# Reading a nanobody interface on a bacterial UDP-GlcNAc 2-epimerase

The target is a bacterial UDP-N-acetylglucosamine 2-epimerase of the non-hydrolyzing type, an enzyme that interconverts UDP-GlcNAc and UDP-ManNAc. The chain used here may be only one domain of it. The binder is a nanobody, and residues in both chains are numbered sequentially along the sequences shown.

Target sequence: MKSGQTLSEITSKSITQLEQVIQLEKPDMVLVHGDTMTTFAGGLAAFYNQVPIGHVEAGLRSYDKYSPFPEEVNRQLVGVLADLHLHLLKMLHRIC

Starting nanobody: QVQLQESGGGLVQAGGSLRLSCAASGSTYITIETGWYRQAPGKQRELVAAIFLNGRINYANSVKGRFTISRDNAANTVYLQMNSLKPEDTAVYYCNVYPGPYPEILFVYWGQGTQVTVSS

Predicted structure:
């Protein structure tokens, strides 16, 4: 991975790589945790492949799209993609 | 791709025992958490027992002391030993597993289910 990669480069590569893994492993649902670029990329890749998505939320919403950056927007986007929104302690109870 | 197969269900009289098995195959990732669920007709599916990655085990109050969850990581198999069975334990029992390629990404797989019927 080369130094100085942009958020766009990291995100696009992650989406493509996670899509390939999802297509190979064919899960019944994808759980995405937190608000990282990997969290968003996994959610988007799962959505493109019409796999149900659970989001295990990692923090509070700031309602300021630039703070924290880019995590707040990642949370918003994953929130739109997810079919289930889970607290970590109740994750196993709800995913059925 | 992961495939799950539950087995060990059947008809048993109250007070009896059954051992359910859930064999997982086809994953390139280690199963990190696992659980057993059940669903009776007309009711919501409920968690029965779970093993977390750190080895912690959780049981539903209704089965505590009667059921024991265990796993054999080498065989990629999860077990549910059910003792002192009651008619209210009658349900379809499902297993699931959570392997994943990254800490942020877990894959959920469900089995087909196995019927447990406890007669009085």

Every structure here is a model, and every effect on binding is a computed judgment, drawn from how a structure predictor rated the interface, not a measurement.

## The target strand and the middle of CDR3

The site centers on a target strand, Asp28 to His33, flanked by helical residues such as Leu18, Val21, Glu25, Thr38 and Leu92. The nanobody's CDR3 runs along that strand. Binder Glu104, Leu106 and Val108 pair with it backbone to backbone, while Ile105 and Phe107 reach hydrophobic target side chains. Tyr29 in CDR1, Phe52 in CDR2 and framework Tyr37 add contacts around the edge.

The first variant combines p.Tyr98Leu, p.Glu104Tyr and p.Ile105His. In the parent sequence, Tyr98 lies against target Leu92 and Ile95, Glu104 pairs with the His33 backbone and hydrogen-bonds Thr36, and Ile105 sits among Leu18, Val32 and Thr38. The combination is predicted to be damaging, so the parent sequence stands. The modelled binder shifts: Leu98 now meets Leu31, Tyr104 meets Glu25, and His105 has only a slight contact with Leu31. Swapping greasy Ile105 for a more polar histidine may contribute, but the three mutations can't be separated.

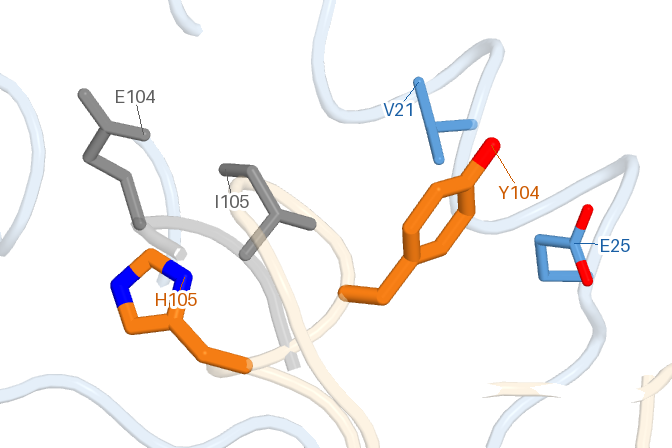
Close-up of p.Glu104Tyr and p.Ile105His, with the old binder laid onto the new pose: old side chains gray, new ones orange, and target residues Val21 and Glu25 blue. Throughout, dashed lines are the polar contacts of just the one model drawn; the text counts only contacts that most of the models share.

Next come p.Glu104Ile, p.Ile105Ser and p.Leu106Val together. The first two positions have the contacts just described, and Leu106 pairs with the Leu31 backbone. Predicted affinity decreases sharply, and the parent sequence is kept. The model no longer places this complex reliably, so there are no new contacts to interpret. One plausible factor is that isoleucine can't replace the hydrogen bond Glu104 makes to Thr36.

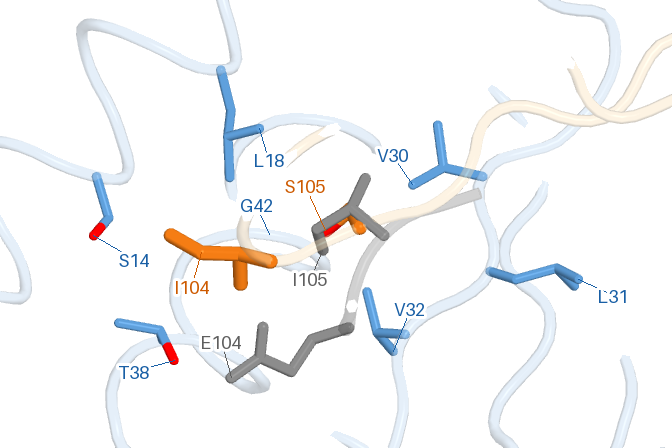
Close-up of p.Glu104Ile and p.Ile105Ser, with target residues Ser14, Leu18, Val30, Leu31, Val32, Thr38 and Gly42.

A single mutation, p.Ile105Pro, tests the position between Leu18, Val32 and Thr38 by itself. It is predicted to be severely damaging, and the parent sequence doesn't change. Again the model gives no dependable placement. Proline's ring restricts the backbone, which probably suits this strand-like stretch poorly.

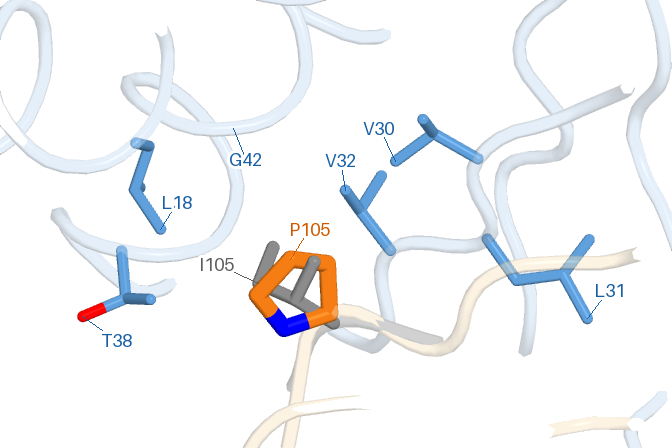
Close-up of p.Ile105Pro, with target residues Leu18, Val30, Leu31, Val32, Thr38 and Gly42.

Another triple variant carries p.Ser27Thr, p.Tyr98Arg and p.Ile105Asn. Ser27 in CDR1 only grazes target Glu25, while Tyr98 and Ile105 keep the hydrophobic contacts already described. This set is also predicted to be strongly damaging, leaving the parent sequence in place. The predicted pose is too uncertain to show what replaces those contacts. Putting a charged arginine and a polar asparagine where the parent has hydrophobic contacts is a likely problem, though neither mutation is isolated.

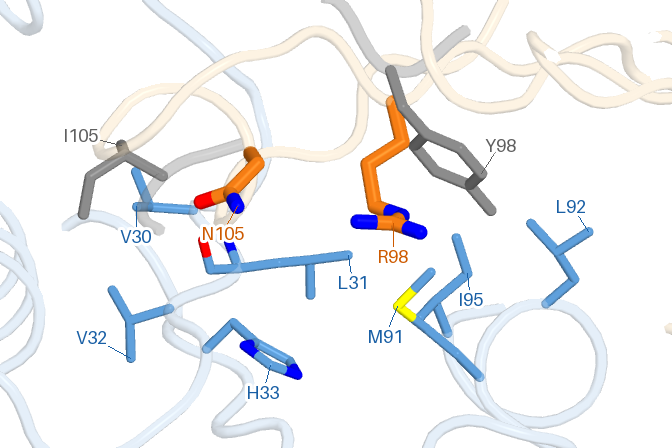
Close-up of p.Ile105Asn and p.Tyr98Arg, with the variant laid onto the earlier design's pose and target residues Val30, Leu31, Val32, His33, Met91, Leu92 and Ile95.

## Phe107 and its hydrophobic surroundings

Here the variant brings together p.Asn96Ala, p.Tyr102Phe and p.Phe107Ile. Asn96 has no steady target contact, Tyr102 packs against Leu18 and Thr38, and Phe107 touches Val21, Ile22, Glu25, Pro27 and Val30. The set is predicted to be damaging, and the parent sequence remains. Phe102 retains both of the old tyrosine's contacts, but Ile107 keeps only Pro27; elsewhere, Tyr109 gains contact with Glu25. The smaller, non-aromatic side chain at 107 may simply fill less space.

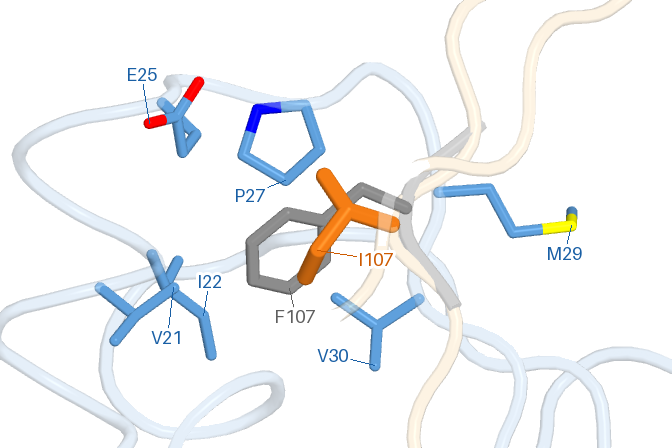
Close-up of p.Phe107Ile, with target residues Val21, Ile22, Glu25, Pro27, Met29 and Val30.

The same position is then changed alone, by p.Phe107Pro, putting that whole set of Phe107 contacts at stake. Predicted affinity decreases by a large margin, so the parent sequence carries on. No trustworthy pose comes out of the model. Proline removes the aromatic ring and stiffens the chain, and either could hurt here.

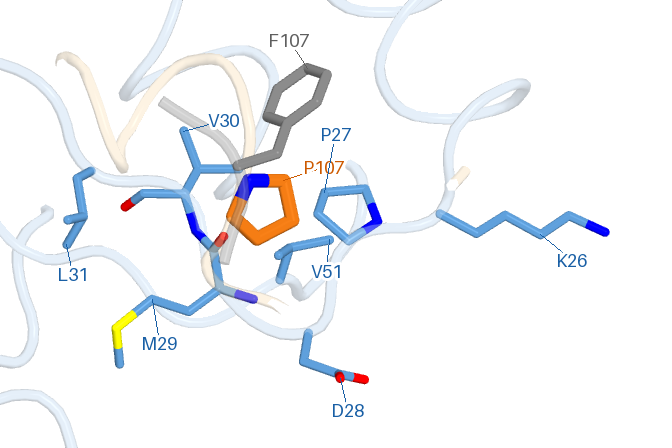
Close-up of p.Phe107Pro, with the variant laid onto the earlier design's pose and target residues Lys26, Pro27, Asp28, Met29, Val30, Leu31 and Val51.

## Positions 106 and 108 along the strand

This variant pairs p.Tyr29Ala with p.Val108Thr. Tyr29 rests on target Val21 and Glu25; Val108 pairs with the backbone at Asp28 and Met29, and its side chain meets Met29, Leu31 and Ile95. Together they are predicted to be damaging, and the parent sequence is retained. The new arrangement can't be read with confidence. Alanine offers far less surface than tyrosine, a reasonable partial explanation, but the share of each mutation is unknown.

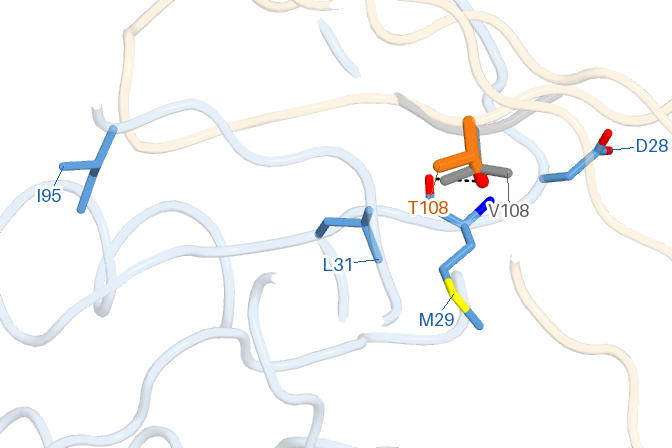
Close-up of p.Val108Thr, with target residues Asp28, Met29, Leu31 and Ile95.

Now p.Leu106Phe and p.Val108Leu are made together. Leu106 contributes backbone pairing with Leu31, and Val108 has the contacts above. The pair is predicted to be advantageous, and this variant becomes the parent sequence. Both positions keep their backbone pairing. Phe106 adds side-chain contact with Leu31, while Leu108 stays on Met29 and Ile95 but leaves Leu31. Gln1 also gains a backbone hydrogen bond to Glu25, and Tyr109 packs against that residue. Larger hydrophobic side chains may cover this surface better, though which mutation matters more is open.

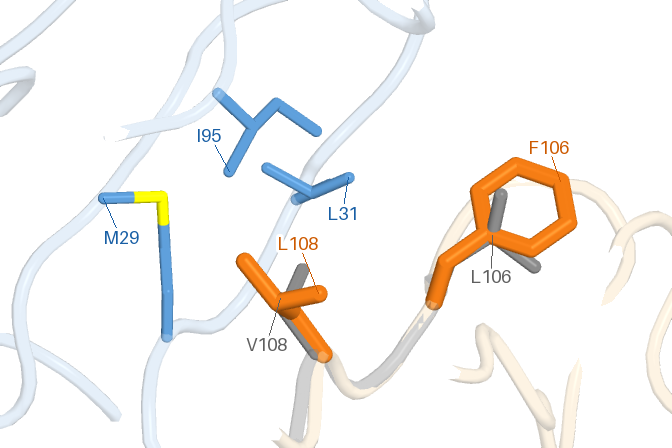
Close-up of p.Val108Leu and p.Leu106Phe, with target residues Met29, Leu31 and Ile95.

p.Leu108Ser follows on its own, replacing the leucine that packs against Met29 and Ile95. It is predicted to be damaging, and the parent sequence holds. Ser108 preserves the backbone pairing and touches Met29, but loses Ile95; Trp110 also stops packing against Asp28. Since the pairing survives, the lost hydrophobic surface is the likelier cause.

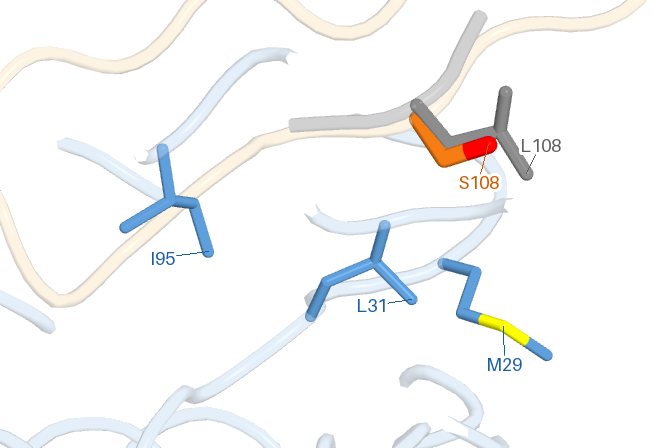
Close-up of p.Leu108Ser, with target residues Met29, Leu31 and Ile95.

## From Tyr109 back along CDR3

p.Tyr109Gln alters a residue whose side chain hydrogen-bonds the backbone of Glu25 and packs against Glu25 and Pro27. This single mutation is predicted to be damaging, so the parent sequence stays as it is. Gln109 still makes the hydrogen bond but loses the packing, and Gln1 loses its contacts with Glu25 and Lys26. New contacts appear from Phe52 to Leu88 and from Tyr102 to Gln17. They don't appear to make up for the missing aromatic ring.

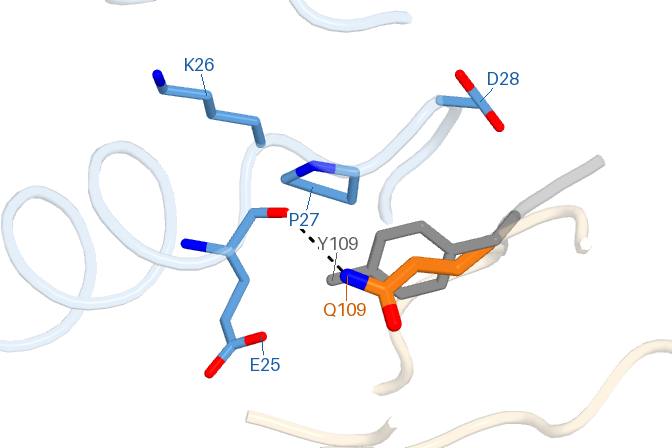
Close-up of p.Tyr109Gln, with target residues Glu25, Lys26, Pro27 and Asp28.

The following set is p.Asn54Ser, p.Pro101Val and p.Phe106Glu. Asn54 has no steady target contact, Pro101 only brushes Val21, and Phe106 both pairs with and packs against Leu31. Predicted affinity increases, and this triple variant becomes the parent sequence. Ser54 and Val101 behave much like the residues they replace. Glu106 keeps the pairing and the Leu31 contact, and adds packing and a hydrogen bond to His33. Tyr37 gains Ile95 and Tyr98 gains Met91, while Tyr102 lets go of Thr38. A negative, polar side chain beside His33 offers a plausible reason, but the benefit belongs to the set.

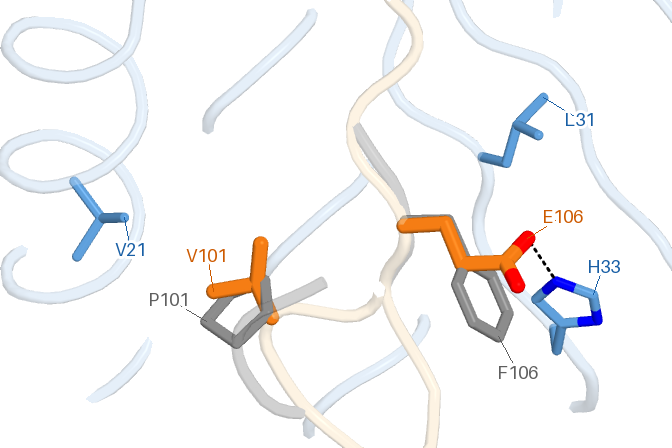
Close-up of p.Phe106Glu and p.Pro101Val, with target residues Val21, Leu31 and His33.

Three CDR3 positions change next: p.Tyr102Val, p.Phe107Tyr and p.Leu108Phe. In the current parent sequence Tyr102 packs against Leu18, Phe107 holds its five contacts, and Leu108 covers Met29 and Ile95 beside its backbone pairing. The combination is predicted to be highly damaging, and the parent sequence is unchanged. The model loses a reliable pose. Tyrosine's added hydroxyl may be unwelcome among the hydrophobic neighbors of 107, but that can't be singled out here.

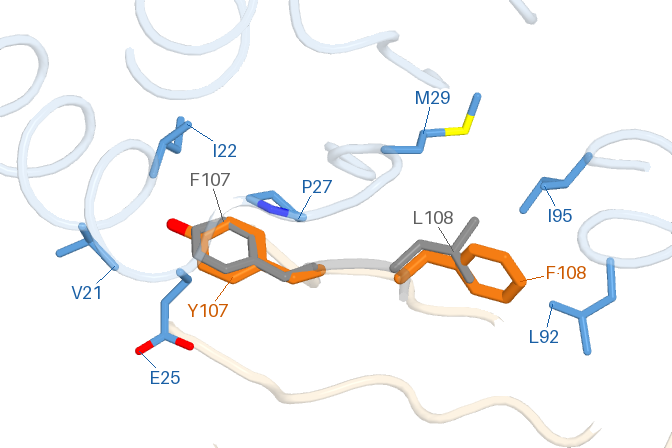
Close-up of p.Phe107Tyr and p.Leu108Phe, with target residues Val21, Ile22, Glu25, Pro27, Met29, Leu92 and Ile95.

The next variant joins p.Tyr29Ile, p.Leu108Ile and p.Tyr109Phe. Tyr29 packs against Glu25, Leu108 meets Met29 and Ile95, and Tyr109 combines packing with its hydrogen bond to the Glu25 backbone. Predicted affinity decreases strongly, so the parent sequence persists. Ile29 has no steady contact. Ile108 keeps its pairing but trades Ile95 for Leu31, and Phe109 still packs without the hydrogen bond. Gln1 no longer packs against Glu25, and Tyr37 loses Leu92. Phenylalanine lacks the hydroxyl needed for that bond at 109, which is probably one part of the loss.

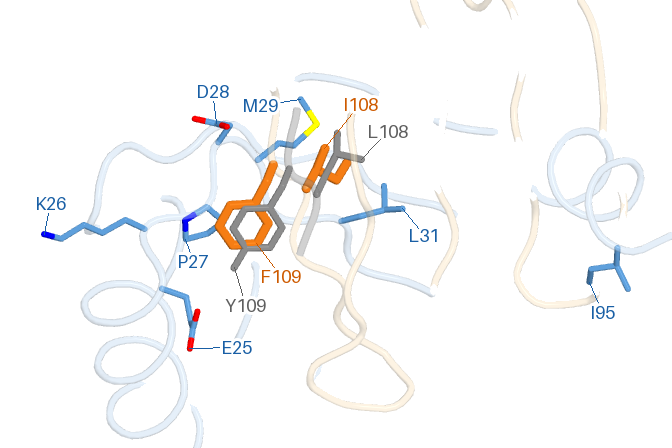
Close-up of p.Leu108Ile and p.Tyr109Phe, with target residues Glu25, Lys26, Pro27, Asp28, Met29, Leu31 and Ile95.

## The edges: CDR2, CDR1 and position 98

In CDR2, p.Phe52Tyr changes a side chain that packs against target Leu92. It is predicted to be damaging, and the parent sequence continues. Tyr52 has no steady target contact; Tyr37 also loses Leu92 and Cys96, and Ala50 loses Leu92. The extra polar hydroxyl may suit this hydrophobic contact less well.

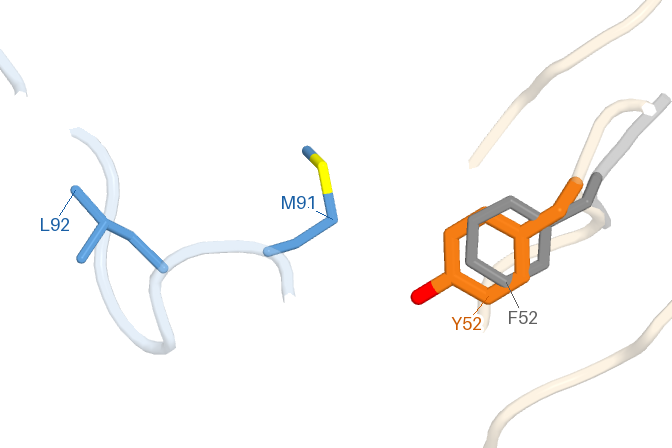
Close-up of p.Phe52Tyr, with target residues Met91 and Leu92.

p.Leu108Ser returns, now in the parent sequence that carries Glu106. Leu108 still contacts Met29 and Ile95. This time the mutation is predicted to be strongly damaging, and the parent sequence remains. Ser108 again keeps its pairing and Met29 but drops Ile95. Tyr37 loses Leu92 and Ile95, while Phe52 gains His93 and Arg94, and Arg56 gains Cys96. Lost hydrophobic cover again fits the direction; the contacts don't settle why the drop is larger.

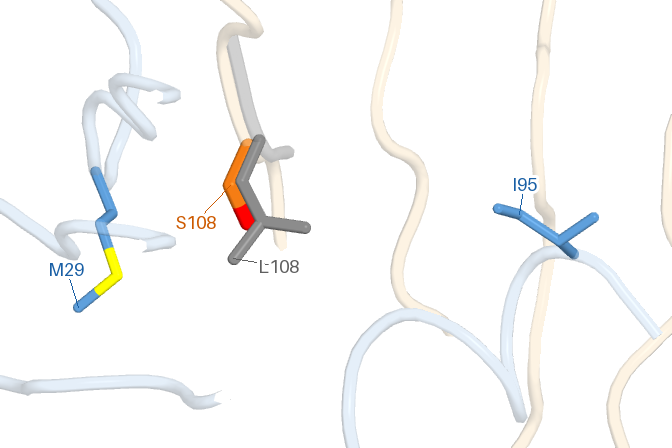
Close-up of p.Leu108Ser, with target residues Met29 and Ile95.

In CDR1, p.Thr28Asp and p.Tyr29Phe are tested together. Thr28 lightly touches Glu25, and Tyr29 packs against it. The pair is predicted to be severely damaging, leaving the parent sequence intact. Neither new residue has a steady target contact, Tyr37 loses Ile95 and Cys96, and Leu47 loses His93. Adding a negative aspartate near negatively charged Glu25 is a likely penalty, although Phe29 may share the blame.

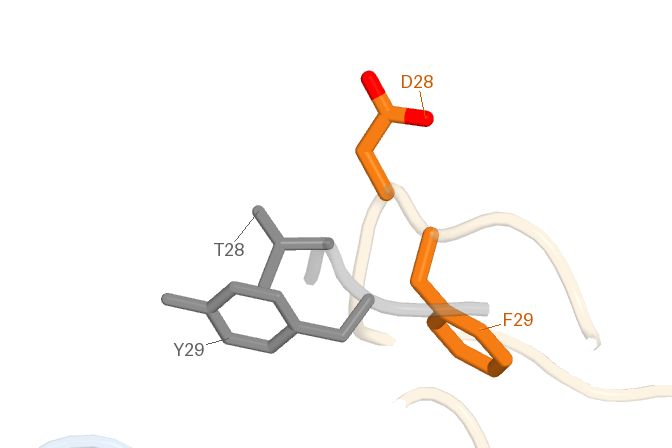
Close-up of p.Tyr29Phe and p.Thr28Asp, with the old binder laid onto the new pose and no target residue close enough to be drawn.

Finally, p.Tyr98Ile replaces a tyrosine that touches Leu31, Met91 and Leu92. The mutation is predicted to be advantageous and gives a new parent sequence. Ile98 keeps only Leu31. Ile105 gains Leu18, but Tyr37 loses its hydrogen bond and packing at Leu92, along with Cys96. With more contacts lost than gained, the contacts alone don't explain this improvement.

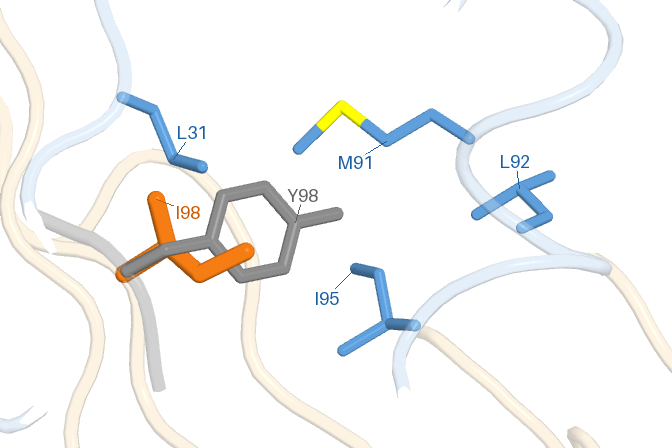
Close-up of p.Tyr98Ile, with target residues Leu31, Met91, Leu92 and Ile95.

That last variant is the best overall, with predicted affinity far above the starting design's. It differs from the start by Ser54, Ile98, Val101, Glu106 and Leu108.

Final nanobody: QVQLQESGGGLVQAGGSLRLSCAASGSTYITIETGWYRQAPGKQRELVAAIFLSGRINYANSVKGRFTISRDNAANTVYLQMNSLKPEDTAVYYCNVIPGVYPEIEFLYWGQGTQVTVSS

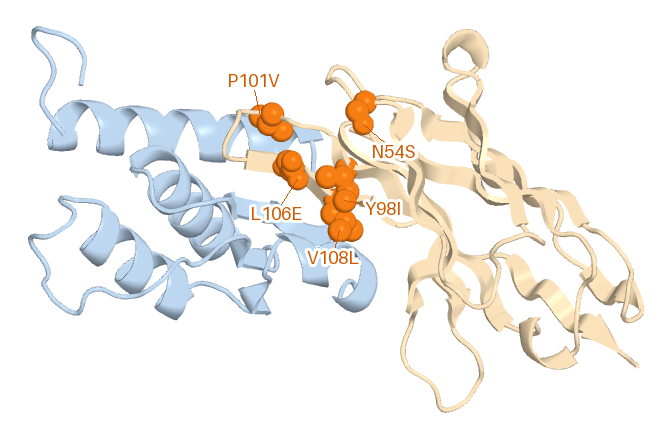
The whole final complex, with the target pale blue, the binder pale orange, and the side chains that differ from the start shown as orange spheres.

## What this target wants from a binder

The predictions favor a CDR3 that pairs with the target strand and places the right side chain at each step. At 105, they favor keeping isoleucine against Leu18, Val32 and Thr38: proline is harmful alone, and the sets containing histidine, serine or asparagine also do worse. At 107, they favor phenylalanine. Proline fails alone, while isoleucine and tyrosine appear only in unfavorable sets.

Position 108 calls for hydrophobic cover over Met29 and Ile95. Leucine is the best supported choice, since serine is worse in both backgrounds, but the gain on introducing leucine came with Phe106. At 106, glutamate is attractive because it can reach His33, although its benefit isn't isolated from Ser54 and Val101.

Tyr109 appears to need both its ring and its hydroxyl: glutamine loses the packing, and phenylalanine, tested only in a set, loses the hydrogen bond. Glu104 is worth keeping for its contacts with His33 and Thr36, though it was only ever changed in company. Around the edge, Phe52 is favored over tyrosine against Leu92. Tyr29 looks useful near Val21 and Glu25, with the caveat that its replacements were never tested alone. Isoleucine at 98 is favored in the final background, for reasons the contacts leave unclear.

What to avoid, on these predictions, is proline at 105 or 107, lost hydrophobic cover at 108, and, more tentatively, added negative charge near Glu25.